The target is a bacterial ABM domain-containing protein.

Target sequence: MLAVVATIKVKPGMDKEFEAVARELVAKVNANEPGCALYALHHGEAAGTYVFLERYVDQAAAEAHRAADHFKTLGRKMGEYMDGRPELLRLREVE

Starting minibinder sequence: NNLSPSERAEKLERTRKNAEVIEFFAEETGDEDVKELARLFKKYVNGEEMTEEERKRLKELAKDFSDFKVFREVLEELQ

Predicted complex (target, then binder):
């Protein structure tokens, strides 16, 4: 499997707005992406920091996530609340 | 725009961060128009000289990103 760890800092005061859009994205991914084995939002250790934990069955599933209309639409909405570029780790599962 | 030097620097930094977020989504989705938007927007914010074609292109691309407050402001200024 493939994994992504996405760390996001949110603009001060925008946590509730970010979380609402992010929950909608999580729901859409879990409902519409059969190749996504894990997609969940977490609080980071620092205030205003959030972490998506993601797992995909293969590269095609990871690409399908990035191409999905719900990711494009809701990602844009989340982007207004982000305080800078997200940090990504892209990982391959050890067999 | 009668912002103090420190207020102008702060606004510029927020705007650069917004451009980086937009570039991130361009890279994730593979959208070359969004990459161009980020590049042209940076020229605009930095006060770099822009051709009429570049200003027109920035306005066209910014319409698709009116979800961001900064681009709604850009569209108003470029009218």
């Amino acid at each position: 499997m493939l994994a992504v760890v996405a760390t996001i800092k949110v603009k001060p005061g925008m946590d509730k707005e970010f979380e609402a859009v992010a929950r909608e994205l999580v729901a859409k991914v879990n409902a519409n992406e059969p190749g996504c084995a894990l997609y969940a939002l977490h609080h980071g250790e620092a205030a205003g920091t959030y972490v998506f934990l993601e797992r995909y069955v293969d590269q095609a599933a990871a690409e399908a996530h990035r191409a999905a209309d719900h990711f494009k639409t809701l990602g844009r909405k989340m982007g207004e609340y982000m305080d800078g570029r997200p940090e990504l780790l892209r990982l391959r599962e050890v067999e | 725009n009668n912002l103090s030097p420190s207020e102008r620097a702060e606004k510029l930094e927020r705007t650069r961060k917004n451009a980086e977020v937009i570039e991130f989504f361009a890279e994730e989705t593979g959208d070359e128009d969004v990459k161009e938007l980020a590049r042209l927007f940076k020229k605009y914010v930095n006060g770099e000289e822009m051709t009429e074609e570049e200003r027109k292109r920035l306005k066209e691309l910014a319409k698709d990103f009116s979800d961001f407050k900064v681009f709604r402001e850009v569209l108003e200024e470029l009218q």

All structures and binding effects here were computed rather than measured, and could be mistaken.

## Mutant 1: V21L+E28K

In the binder's first helix, V21 lay against target G79, M82 and G84, while E28 touched target R66 and F71 and formed a salt bridge with R90. Against the reference (the best design so far, initially the starting one), this mutant lost heavily on predicted affinity. It could not be placed reliably on the target. Leucine may have crowded the glycine-rich surface, or lysine may have been repelled by the arginines.

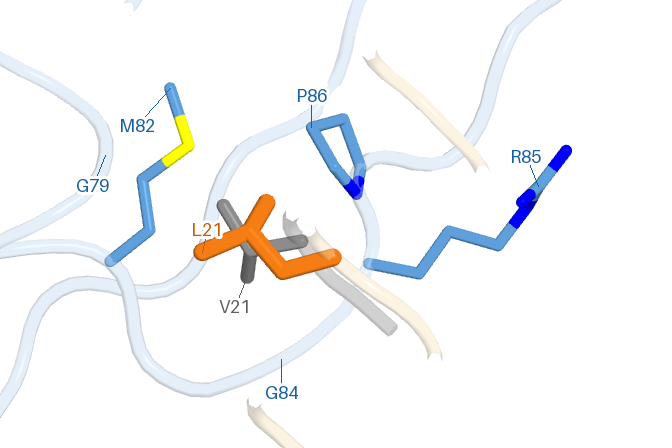
Binder V21L near target G79, M82 and G84, with the old side chain gray, the new orange and target residues blue. Here and below, any dashes link polar atoms that lie close in one sampled model; the text counts only contacts that most of the models share.

## Mutant 2: E20M+F24I

Binder E20 grazed target R85, and F24, a helical turn along, rested on R85, P86 and L88. The computed verdict was severely detrimental. No dependable bound arrangement emerged. A flat ring plausibly covered this patch better than branched isoleucine, although the loss of the acid could also have mattered.

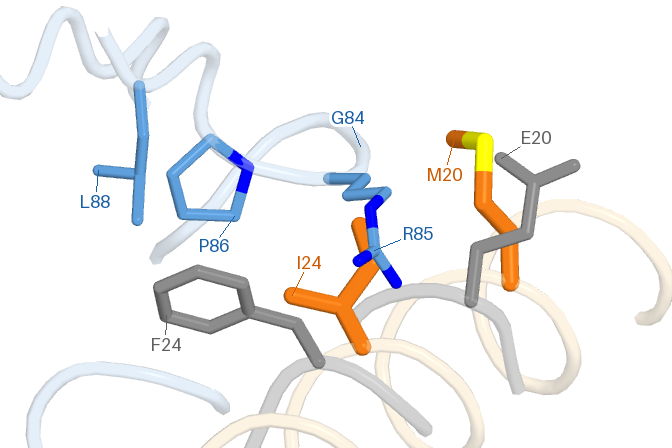
E20M+F24I overlaid on the earlier pose, near target R85, P86 and L88.

## Mutant 3: V21H+E28W

Binder V21 sat over target G79, M82 and G84, and E28 paired with target R90. Introducing histidine and tryptophan greatly impaired predicted binding. The position on the target again became uncertain. Both unsuccessful pairs at these sites enlarged the valine and removed the acid, so crowding and lost charge pairing could not be told apart.

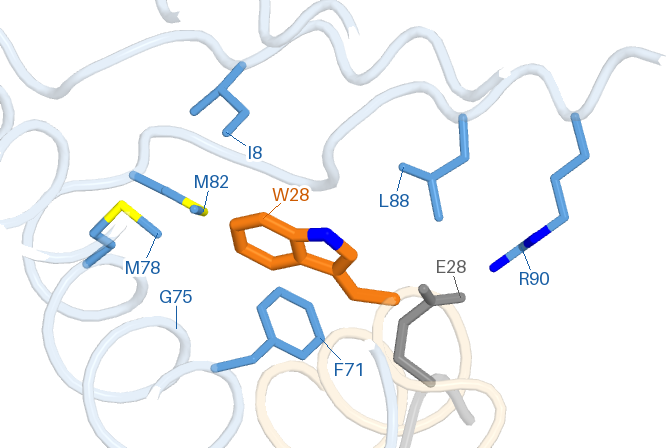
E28W near target F71, L88 and R90.

## Mutant 4: N18I+D31E

Binder N18 hydrogen-bonded to target K11, while D31, in the loop after helix 1, made no lasting contact. This mutant was expected to bind more strongly, and became the reference.

I18 gave up the hydrogen bond, but E31 lay against target K72 and formed a salt bridge with R76. Glutamate's extra methylene probably brought the charge within reach, though the mutations were not separated here. Binder F68, K69 and V70 also settled against target T73, E80 and G79 respectively, while binder F25 left target F71.

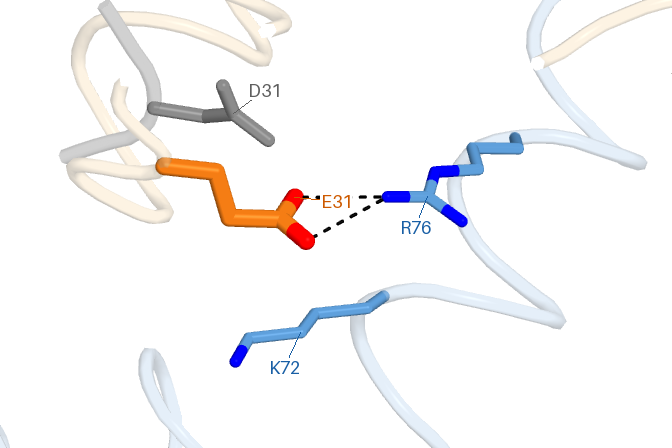
D31E beside target K72 and R76.

## Mutant 5: K17M+E73K

Binder K17, in helix 1, lay along target D83 and G84 and paired with D83's charge; E73, in helix 4, only brushed target K11. The mutant fell behind the reference in predicted affinity. M17 kept the packing without the salt bridge, and K73 put a positive charge near target K11. Either electrostatic change could explain the decline.

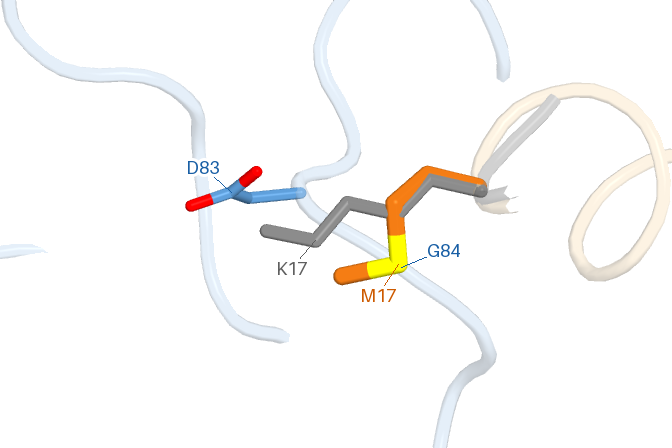
K17M beside target D83 and G84.

## Mutant 6: F24I

This mutation alone replaced the binder ring resting on target R85, P86 and L88. It was judged highly detrimental to predicted binding. As in mutant 2, no reliable complex was found, so F24I needed no help from E20M to do the damage. Hydrophobicity was apparently insufficient without phenylalanine's reach and broad face.

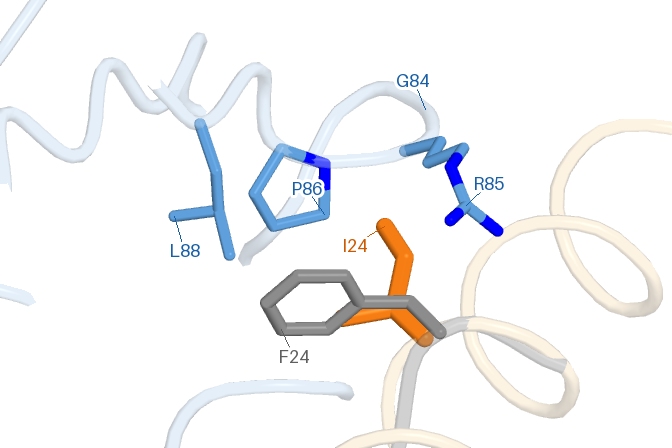
F24I overlaid on the earlier pose, near target R85, P86 and L88.

## Mutant 7: F25L

Binder F25, in helix 1, touched target G75 and M82. Leucine improved predicted binding, and this mutant became the reference. L25 retained only the G75 contact, so added contacts did not explain the gain. Glycine leaves the target helix's backbone exposed, and a smaller nonpolar group may have fitted against it more comfortably.

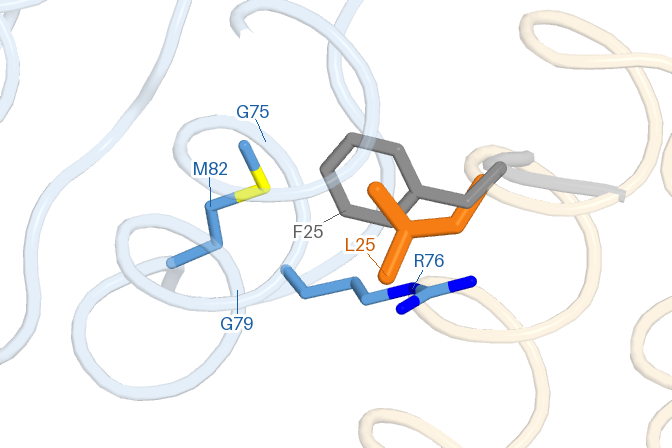
F25L near target G75 and M82.

## Mutant 8: F71L

The binder's own F71, in helix 4, leaned on target R76. The mutant was expected to bind more weakly than the reference. L71 lost that contact, and binder F68 slid from target T73 and K77 toward G79 and E80. Aromatic rings pack well against arginine, and leucine was probably too short to substitute.

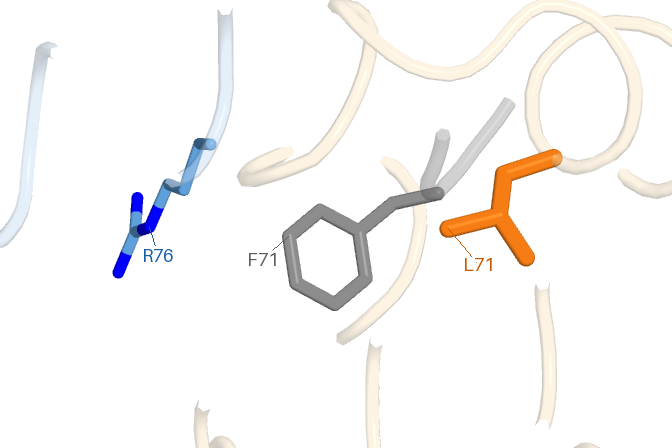
Binder F71L near target R76.

## Mutant 9: D64E+D67E

Neither binder D64, in helix 3, nor D67, in the following loop, consistently touched the target in the reference. The mutant roughly tied on predicted affinity and was not kept. Both glutamates stayed clear of the target, suggesting that extra reach achieved little without a partner. Binder E28 gained contact with target L88, to no evident benefit.

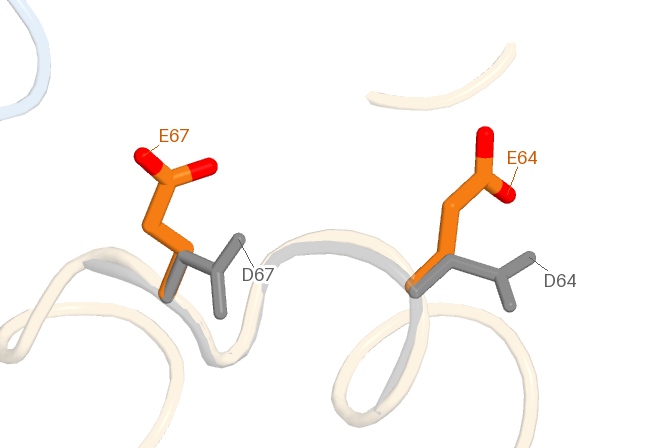
D64E+D67E, with no target residue close enough to draw.

## Mutant 10: L58F

Binder L58 sat in helix 3, out of contact with the target. The computed effect of phenylalanine was detrimental. F58 made no contact either, but binder F68 left target T73 and K77, and binder K69 stopped packing against E80. The larger residue may have disturbed the binder's internal packing and so shifted its binding face.

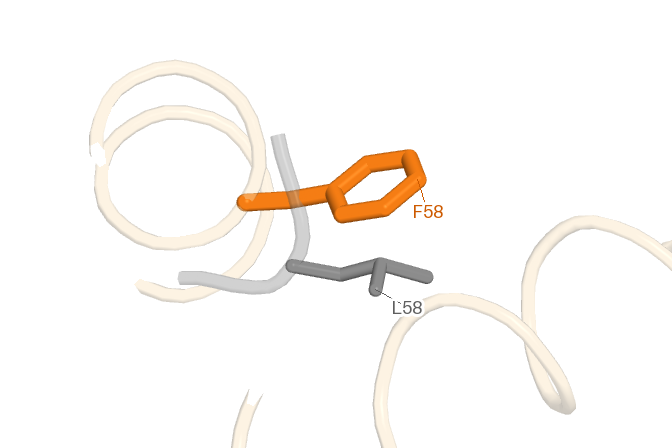
L58F, with no target residue near enough to show.

## Mutant 11: E20L+E31D

Binder E20 skimmed target R85, while E31 engaged target K72 and R76. Together the mutations sharply impaired predicted binding. L20 still only grazed R85, but D31 lost both partners, and several neighbouring contacts gained in mutant 4 disappeared. This supported the importance of glutamate's length, although E20L may have shared the blame.

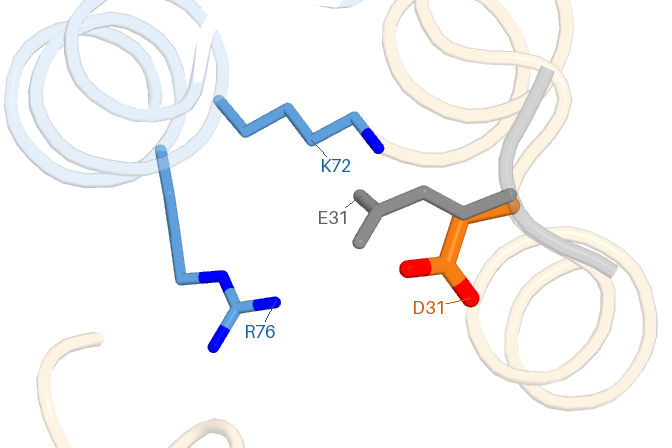
E31D near target K72 and R76.

## Mutant 12: K69D

Binder K69, in helix 4, lay against target E80. With aspartate there, binding was expected to be far weaker. D69 formed a backbone hydrogen bond with E80 but brought like charges together, and binder F68 moved off target T73, R76 and K77. Repulsion probably unsettled this stretch of the interface.

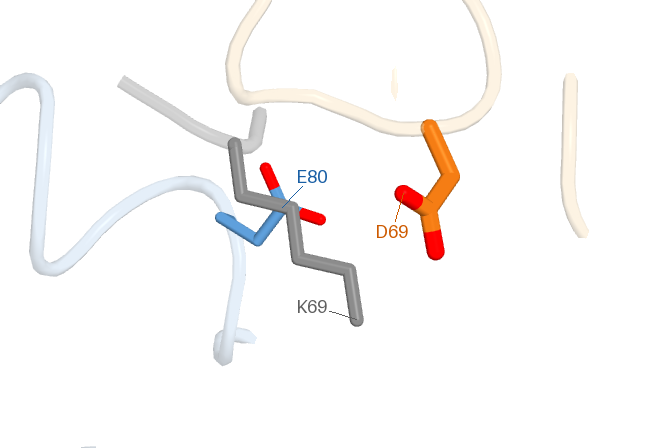
K69D beside target E80, with the old binder overlaid on the new pose.

## Mutant 13: T51S

Binder T51 occupied a loop and had no regular target partner. The mutant was about level in predicted affinity, and the reference stood. S51 also stayed out of the interface, where keeping the hydroxyl and dropping a methyl presumably mattered little.

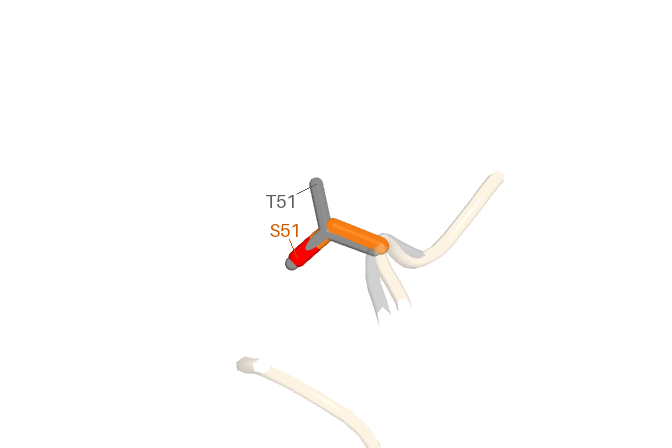
T51S, with no target residue within drawing range.

## Mutant 14: L25H+E31Y

Binder L25 covered target G75, and E31 touched target K72 and paired with R76. The modelled effect on binding was strongly unfavorable. The mutant had no trustworthy placement on the target. Histidine made a nonpolar contact site more polar, and tyrosine removed the negative charge; either could have been responsible.

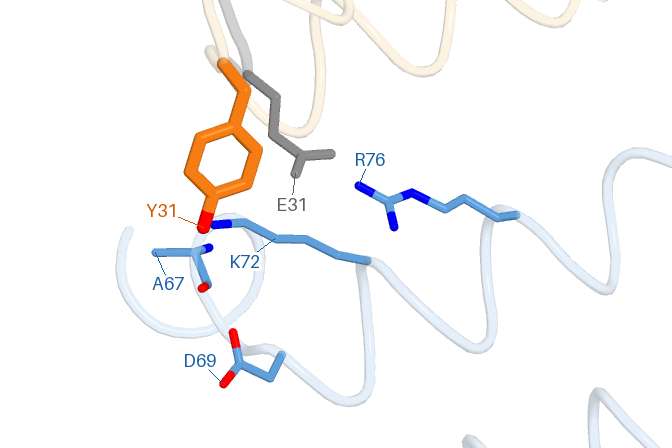
E31Y overlaid on the earlier pose, near target K72 and R76.

## Mutant 15: D64E

Binder D64, which lacked a persistent target contact, was now lengthened on its own. This had essentially no effect on predicted binding and was not carried forward. E64 found no partner, and binder E28 again touched target L88. The resemblance to mutant 9 suggested that D67E had also been close to neutral.

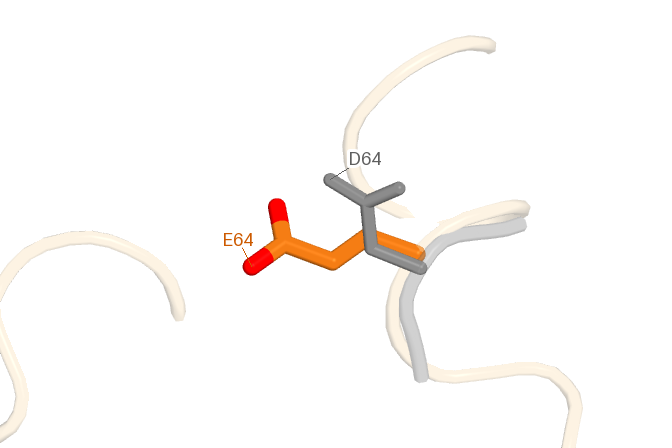
D64E, with no target residue close enough to appear.

## Mutant 16: L25A+F68Q

Binder L25 rested on target G75, and F68, in the loop before helix 4, spread across target T73, R76 and K77. Expected binding was much weaker than the reference's. A25 no longer reached the target, Q68 held only R76, and binder F71 lost R76. Both mutations removed nonpolar surface, a likely cost that could not be divided between them.

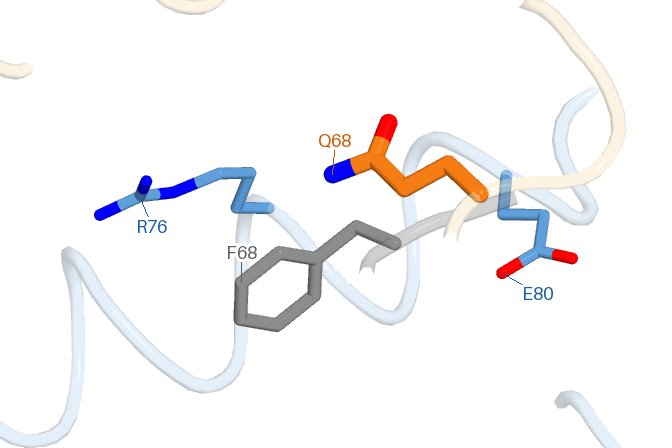
F68Q near target R76 and E80, with the old binder overlaid on the new pose.

## Mutant 17: F68K

Here only binder F68, the ring against target T73, R76 and K77, was replaced. The mutant lost to the reference on predicted affinity. K68 made no lasting contact, and binder K69, V70 and F71 lost their packing on the target, despite a new salt bridge from binder D33 to target R76. Lysine probably suited this basic patch poorly, and the ring may have helped seat its neighbours.

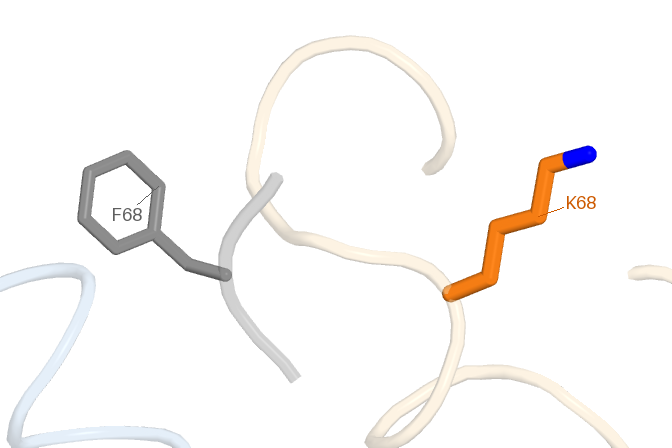
F68K with the old binder overlaid on the new pose and no target residue close enough to draw.

## What the predictions favor

The best design was mutant 7, carrying N18I+D31E+F25L. It had a confidently modelled interface and was predicted to bind far better than the starting design.

Final sequence: NNLSPSERAEKLERTRKIAEVIEFLAEETGEEDVKELARLFKKYVNGEEMTEEERKRLKELAKDFSDFKVFREVLEELQ

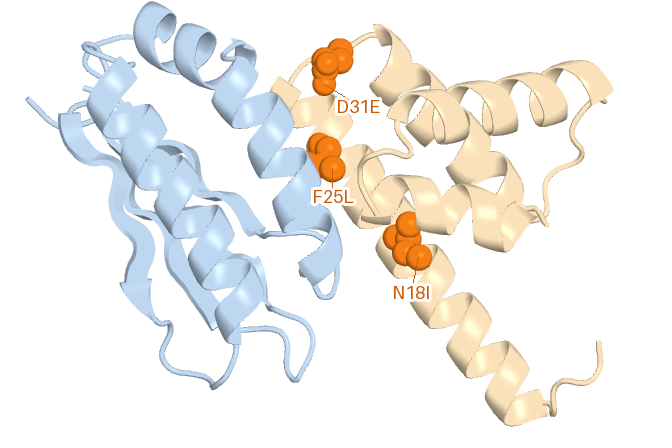
The final complex, with the target pale blue, the binder pale orange and the changed side chains as orange spheres.

The predictions favored closely fitted nonpolar residues along binder helix 1: phenylalanine at 24 over target R85, P86 and L88, leucine at 25 against target G75, and probably a small valine at 21 over target G79, M82 and G84. Aromatic rings at binder 68 and 71 suited the target helix around R76.

Around these, the favored charges complemented the target's. Binder E31 reached target R76, E28 paired with R90, the untested E27 with R85, and K17 with D83, while K69 lay against E80. The evidence for binder positions 17, 21, 28 and 31 came only from paired mutations.

The changes to avoid were those that replaced the rings at binder 24, 68 or 71, shortened or neutralized E31, brought like charges together, or added bulk at binder 58. Conservative swaps at binder 51, 64 and 67, outside the interface, left predicted binding about the same.